Side-chain changes in a minibinder against a cyanobacterial anti-sigma factor antagonist

The surface that the binder covers on its target, an anti-sigma factor antagonist from Cyanobacteriota, is formed mostly by helices, with a small contribution from loops. Leucine, valine and methionine side chains lie there among serines, a threonine and several charged residues. The binder, a minibinder of 88 residues, meets this surface with its third and fourth helices. All structures and outcomes described here are computed, and none has been measured in an experiment.

The target sequence is: MSLSVKVVQPAGILDSTQVNSFRQAVSDALAEQPDVVLIELKDVSFIDSSGLGALVAVLKMTRSRGKKLFVCSANAQIKMLFELTSMDRVFESFESRQAFQEAVLATD

The starting design is: SPTVPEIVQGVLDNPDPPPATRQEYISVLLNPADFEEFRRYFLAFFIRFGEIDDAKDEDGEAGARRGERQLQLFLDLLVGAFNERAAQ

Predicted structure:
């Protein structure tokens, strides 16, 4: 049995101008009924408090449907905001998409 | 100046305070002990926020929007206080 994964990959600056499109992208991904949503942050250079709020909102959206959400590839600025706000205890994070695949999707 | 519990209650009562009030809250949170205490209240709020099922909420969209604005203000204050400390 393999898990189905939908990857949502925002890019650039995740701020108030991008919140609605990002939430819509996750909503669209969830409509395809995956087991897991993965937020790939490798192309996100900066996130502000509005962007962090959007990440929390999509986490709640995912959990309310009984699904799991993971994040990966956060840069140093994003990791600092996670630690600052204690969201590192909330989000299950991986250093890379590869690390996610090995930890979550691994087969013997 | 307000205590951390008073700031928390202020966030819960009015998640869209005027800029002077936001700055007053941030000024208190520049103190590391107060910042840490506020972060603990935020985690307690977040656990409750995660328990709200929007599909079953009797307040409907109005309740969900208020909770999201409260969440956003908590984050704005934490990040704002951190950014102001870093600029010193």
């Amino acid at each position: 049995m393999s898990l189905s994964v939908k990857v949502v990959q925002p890019a650039g600056i995740l701020d108030s101008t991008q919140v609605n499109s990002f939430r819509q992208a996750v909503s669209d991904a969830l409509a395809e009924q995956p087991d897991v949503v993965l937020i790939e942050l490798k192309d996100v250079s900066f996130i502000d408090s509005s962007g962090l709020g959007a990440l929390v909102a999509v986490l709640k959206m995912t959990r309310s449907r009984g699904k799991k959400l993971f994040v990966c590839s956060a840069n140093a600025q994003i990791k600092m905001l996670f630690e600052l706000t204690s969201m590192d205890r909330v989000f299950e994070s991986f250093e890379s998409r590869q690390a996610f695949q090995e930890a979550v999707l691994a087969t013997d | 100046s307000p205590t951390v519990p008073e700031i928390v209650q202020g966030v819960l009562d009015n998640p869209d305070p005027p800029p002077a009030t936001r700055q007053e809250y941030i000024s208190v949170l520049l103190n590391p002990a107060d910042f840490e205490e506020f972060r603990r209240y935020f985690l307690a709020f977040f656990i409750r926020f995660g328990e709200i099922d929007d599909a079953k909420d009797e307040d409907g969209e109005a309740g969900a929007r208020r909770g999201e604005r409260q969440l956003q203000l908590f984050l704005d204050l934490l990040v704002g206080a951190f950014n102001e400390r870093a600029a010193q």

Each trial makes a change to the reference, meaning the best design so far, which is initially the starting design. Changed residues always belong to the binder.

The first trial, D76E, lengthens an aspartate in helix 4 that forms a hydrogen bond with target S49. The variant comes out behind in the prediction. The glutamate only grazes S49, and binder L78 loses its contact with target T85. Since the charge is unchanged, the likely fault is the extra methylene, which carries the carboxylate out of bonding position.

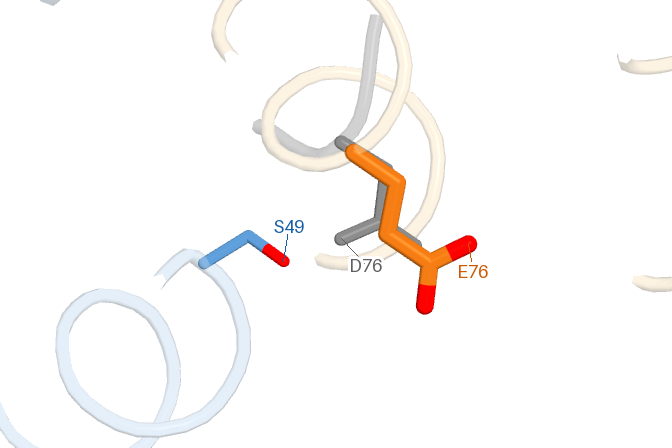
D76E beside target S49, with the old side chain in gray, the new one in orange and the target in blue. In every panel, a dashed line is a polar contact in that particular model; some don't hold up in repeat predictions, and the text doesn't count them.

D76I replaces the same partner of target S49 with a branched hydrocarbon. This is a far poorer predicted binder, for which no reliable placement on the target emerges. Isoleucine cannot accept a hydrogen bond through its side chain, a plausible cause, although there are no trustworthy contacts to inspect.

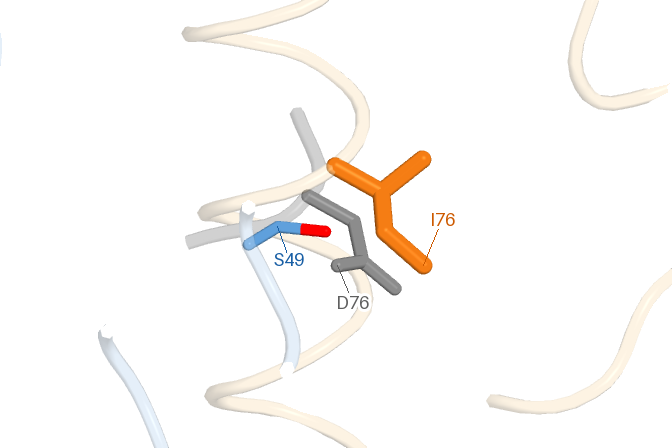
D76I, shown with target S49.

In helix 3, F35M exchanges a ring that rests against target L84 for a flexible thioether chain. The change is predicted to be harmless but brings no advantage, so the reference stands. Methionine makes only faint contact with L84, suggesting that close packing from this position is dispensable.

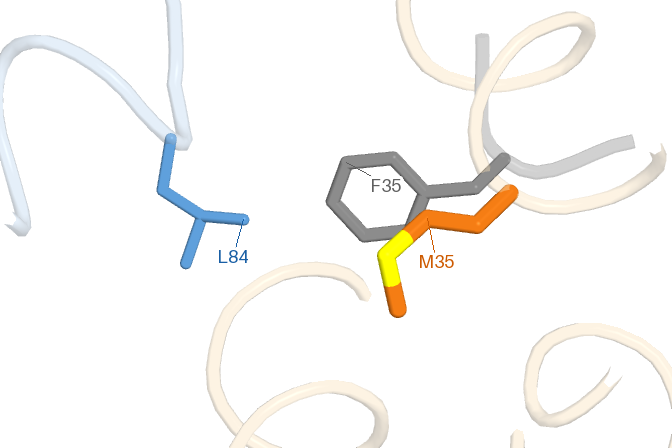
F35M next to target L84.

D54T alters a loop aspartate that has no consistent contact with the target. The variant comes out about level with the reference and is not kept. Threonine does settle against target K60, but a small contact from a loop apparently adds too little to matter.

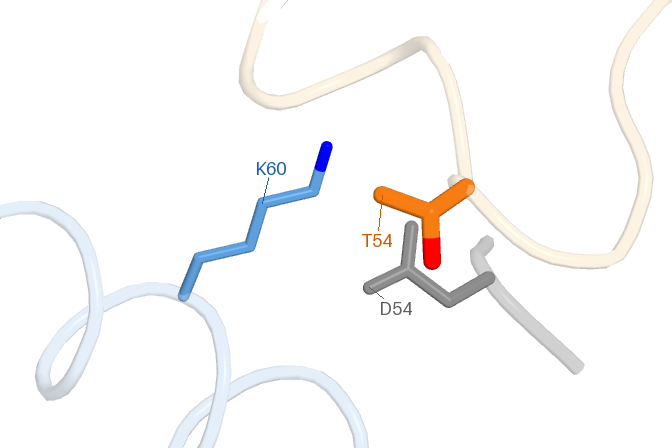
D54T and target K60.

D54N turns the same unengaged aspartate into its neutral amide. The prediction is again essentially unchanged, and D54 stays. Asparagine finds no lasting partner, although neighbouring binder D53 now lies against target K60 and forms a salt bridge with it. Both replacements suggest that the charge at position 54 is not essential.

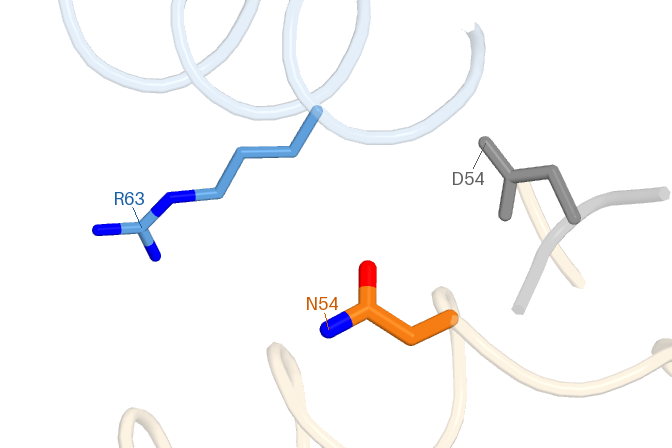
D54N with target R63, the old binder superimposed on the new pose.

Q72N shortens a helix 4 glutamine that is hydrogen-bonded to the backbone of target S49. The variant falls far behind in the prediction. Asparagine merely brushes target G53, and the bond from binder D76 to S49 disappears as well. The amide probably needs the full length of glutamine to reach the backbone, and the neighbouring polar contacts may hold each other in place.

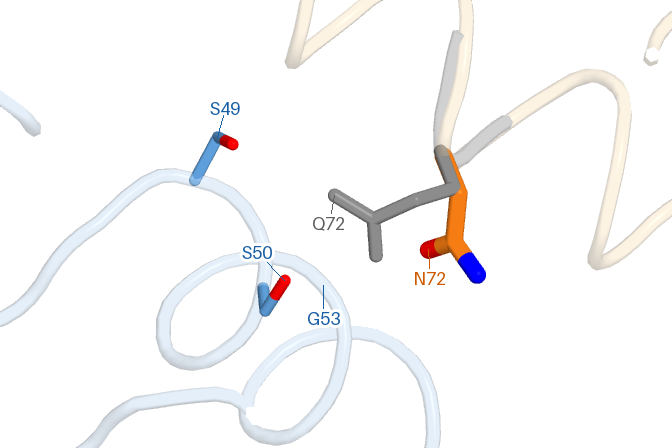
Q72N among target S49, S50 and G53.

R39D reverses the charge of a helix 3 arginine that donates a hydrogen bond to the backbone of target L84 and lies along target T85 and S86. The change is predicted to be very harmful. Aspartate bonds to S86 but retains none of the former interactions. Short and unable to donate to a backbone carbonyl, it seems a poor substitute where arginine reaches the end of a target helix.

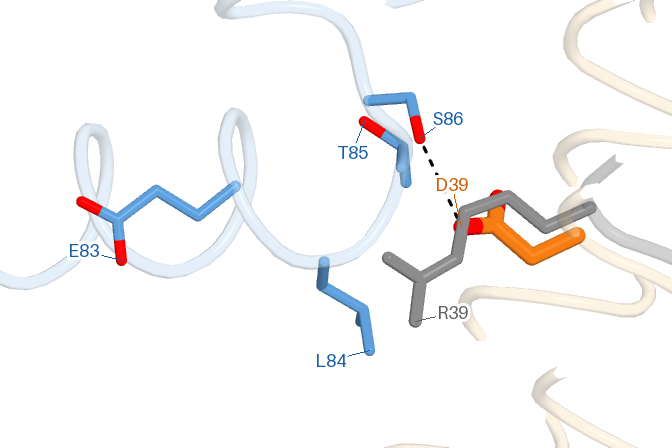
R39D with target E83, L84, T85 and S86.

D76H puts an imidazole ring in place of the carboxylate that bonds to target S49. The result is a much poorer predicted binder. Histidine scarcely meets the serine, and binder Q72 and V79 lose their hold on it too. Histidine can form hydrogen bonds, but taken with glutamate and isoleucine, this result implies that the site needs an acceptor as compact as aspartate.

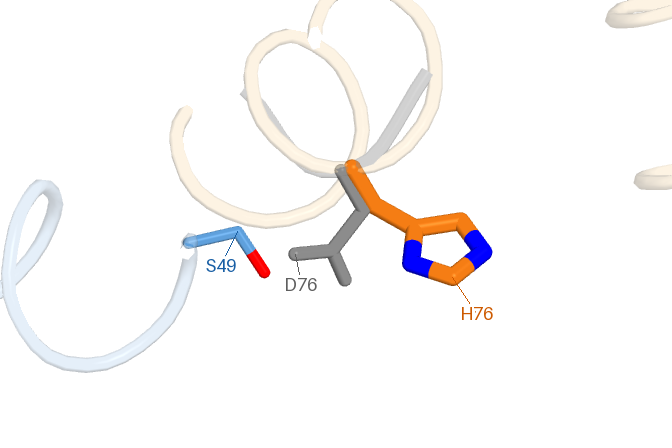
D76H, with target S49 drawn.

G67R introduces a long, positively charged side chain at a helix 4 glycine that makes no steady contact with the target. The variant comes out ahead in the prediction and becomes the reference. Arginine has no steady contact here either, so the interface does not explain the gain. One possibility is that replacing glycine, which favors helices poorly, stabilizes the helix bearing Q72 and D76.

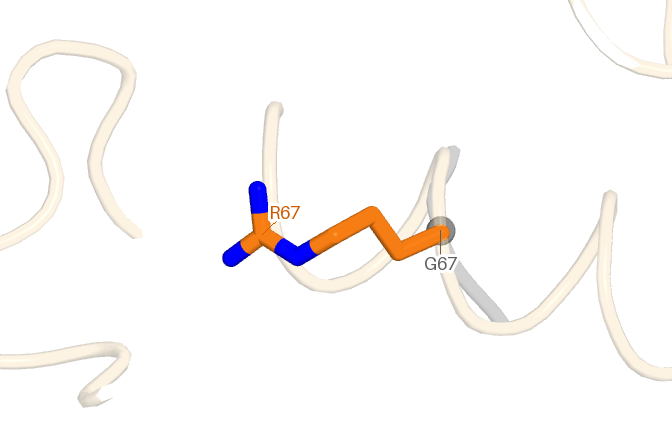
G67R, with no target residue near enough to draw.

With R67 in place, F82I substitutes a smaller aliphatic side chain for a helix 4 ring that covers target M80 and L84. The predicted effect is neutral, and F82 is retained. Isoleucine keeps L84 but not M80. Nearby, binder F35 leaves target L84, binder L75 and F42 leave target T85, and binder R39 and F42 pick up target T85 and M87, respectively. This hydrophobic region seems able to repack at little cost.

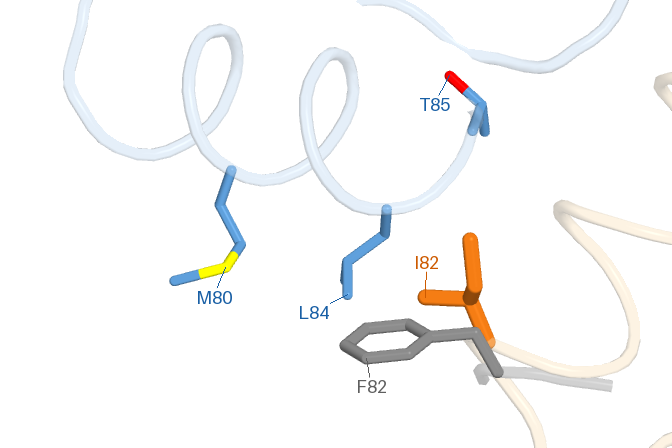
F82I alongside target M80, L84 and T85.

D34H replaces a helix 3 aspartate that has no regular partner on the target. The variant is neither a better nor a poorer predicted binder and is set aside. Histidine also stays out of the interface, which probably accounts for the indifference.

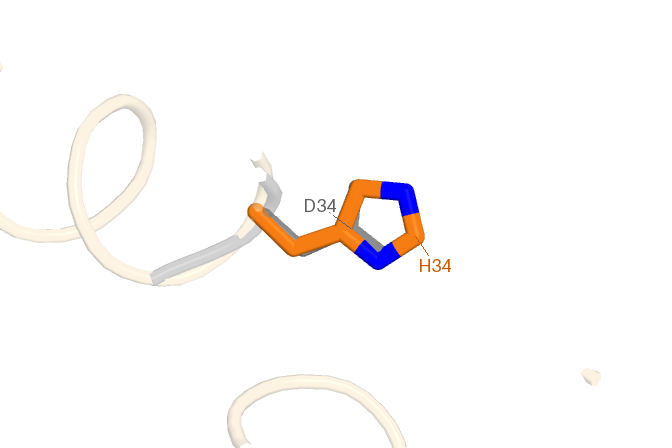
D34H, with no target residue within drawing distance.

R39W places a bulky indole where the reference arginine bonds to the backbone of target E83 and L84 and leans on L84. It comes out far behind in the prediction, and the complex cannot be modelled with confidence. With both a small acid and a large aromatic disfavored, the position likely depends on the flexible reach and hydrogen-bond donors of arginine.

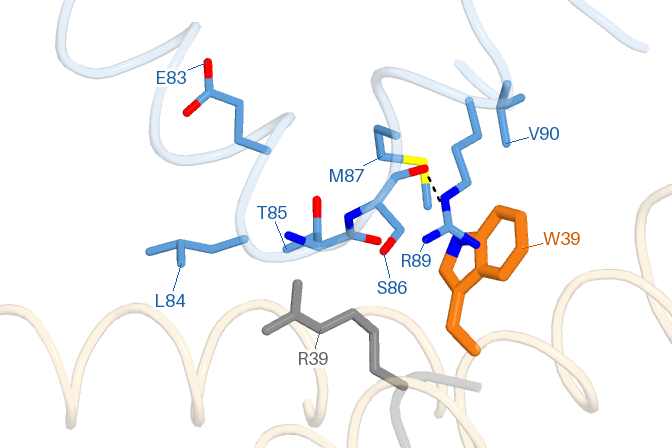
R39W with target E83, L84, T85, S86, M87, R89 and V90.

Q72G removes the side chain that bonds to the backbone of target S49. This is predicted to be strongly harmful. Glycine keeps no stable contact, binder L43 parts from target S86 and R89, and the salt bridge between binder E68 and target R23 is lost. As with asparagine, failure to reach the backbone is the likely cause, and glycine may loosen the helix besides.

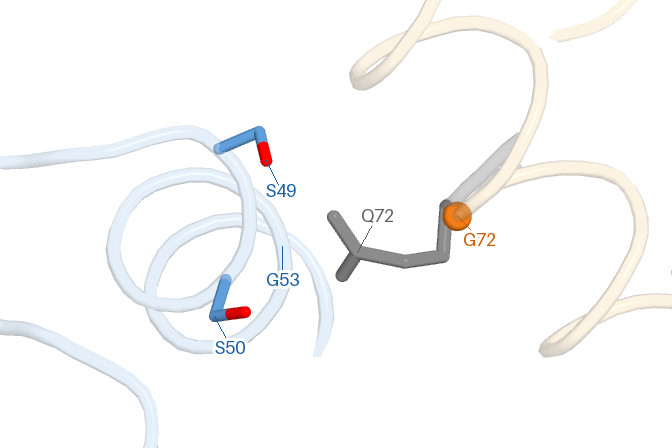
Q72G near target S49, S50 and G53.

G50L adds a hydrophobic side chain to a helix 3 glycine that only skims target K60. The change is predicted to be helpful and joins G67R in the reference. Leucine nestles against target L59 and K60. It probably extends the buried nonpolar surface, since the hydrocarbon stem of a lysine can serve for packing much as a leucine does.

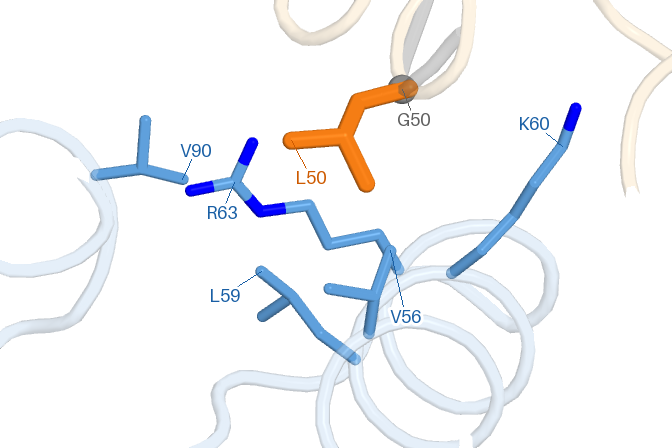
G50L facing target V56, L59, K60, R63 and V90.

L78V trims a helix 4 leucine that sits against target T85. The variant comes out roughly even in the prediction, leaving the reference as it is. Valine touches target L84 instead, and the exchange of packing partners appears to balance out.

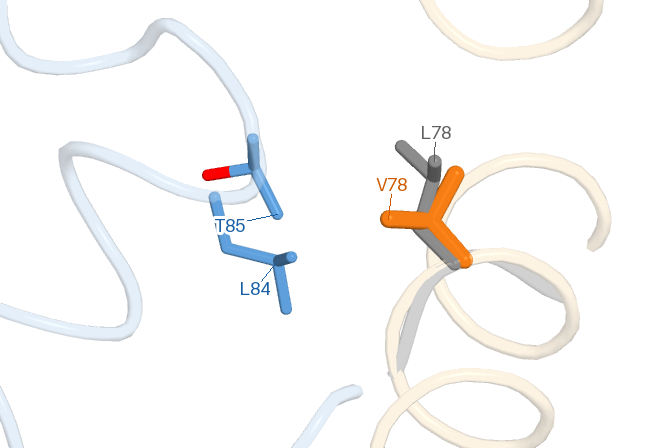
L78V with target L84 and T85.

F42W enlarges a helix 3 ring that also rests on target T85. The change is predicted to be harmless, without benefit, and is not carried forward. Tryptophan forms a hydrogen bond to the backbone of T85, while binder L43 loses contact with target S86. The gain and the loss may cancel.

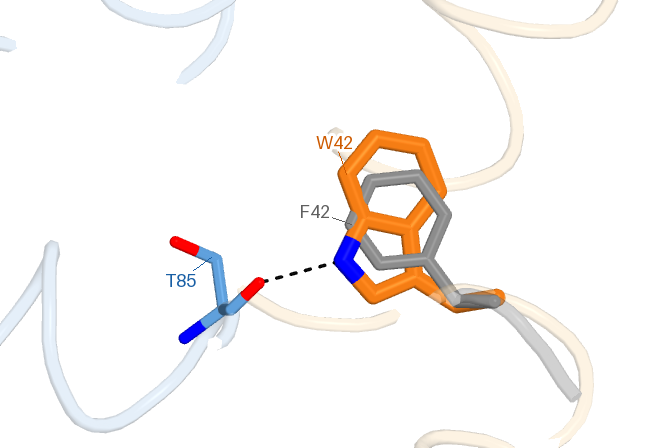
F42W beside target T85.

The best design overall is G50L/G67R, a far better predicted binder than the starting design, with a confidently modelled interface. Its sequence is: SPTVPEIVQGVLDNPDPPPATRQEYISVLLNPADFEEFRRYFLAFFIRFLEIDDAKDEDGEAGARRRERQLQLFLDLLVGAFNERAAQ

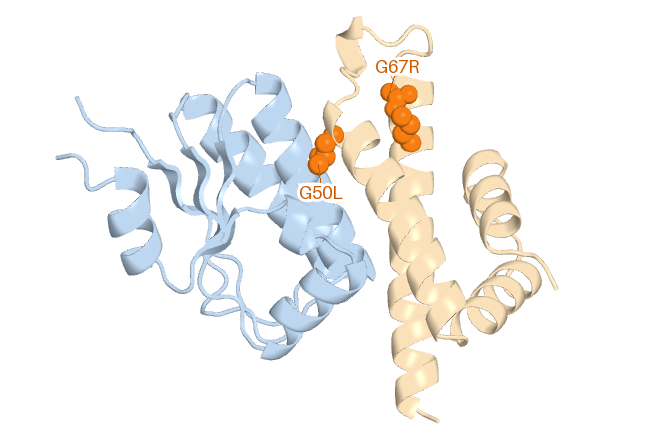
The whole G50L/G67R complex, with the target in pale blue, the binder in pale orange and the side chains that differ from the start as orange spheres.

Against this target, the predictions favor precisely fitted polar groups around a more forgiving hydrophobic patch. The most sensitive binder positions tested are Q72, whose amide reaches the backbone of target S49, D76, whose short carboxylate bonds to that serine, and R39, which engages the target backbone around E83 and L84. Every replacement tried at these positions is predicted to be harmful, even the conservative Q72N and D76E, so changes to their length or chemistry are best avoided.

The packing calls for nonpolar side chains. Binder F35, F42, L78 and F82 cover target M80, L84 and T85, and each tolerates the hydrophobic alternative tried. Binder F46, F49, L71 and L75 cover the area around target L52 and V56, and binder E68 pairs with target R23, though none of these is tested by a change. The predictions prefer leucine to glycine at binder position 50, where it reaches target L59 and K60. They also prefer arginine to glycine at position 67, perhaps for the sake of the helix, even though it ends up near the like charge of target K60. The changes at binder D34 and D54 make little difference, and a new contact does not by itself make a better predicted binder.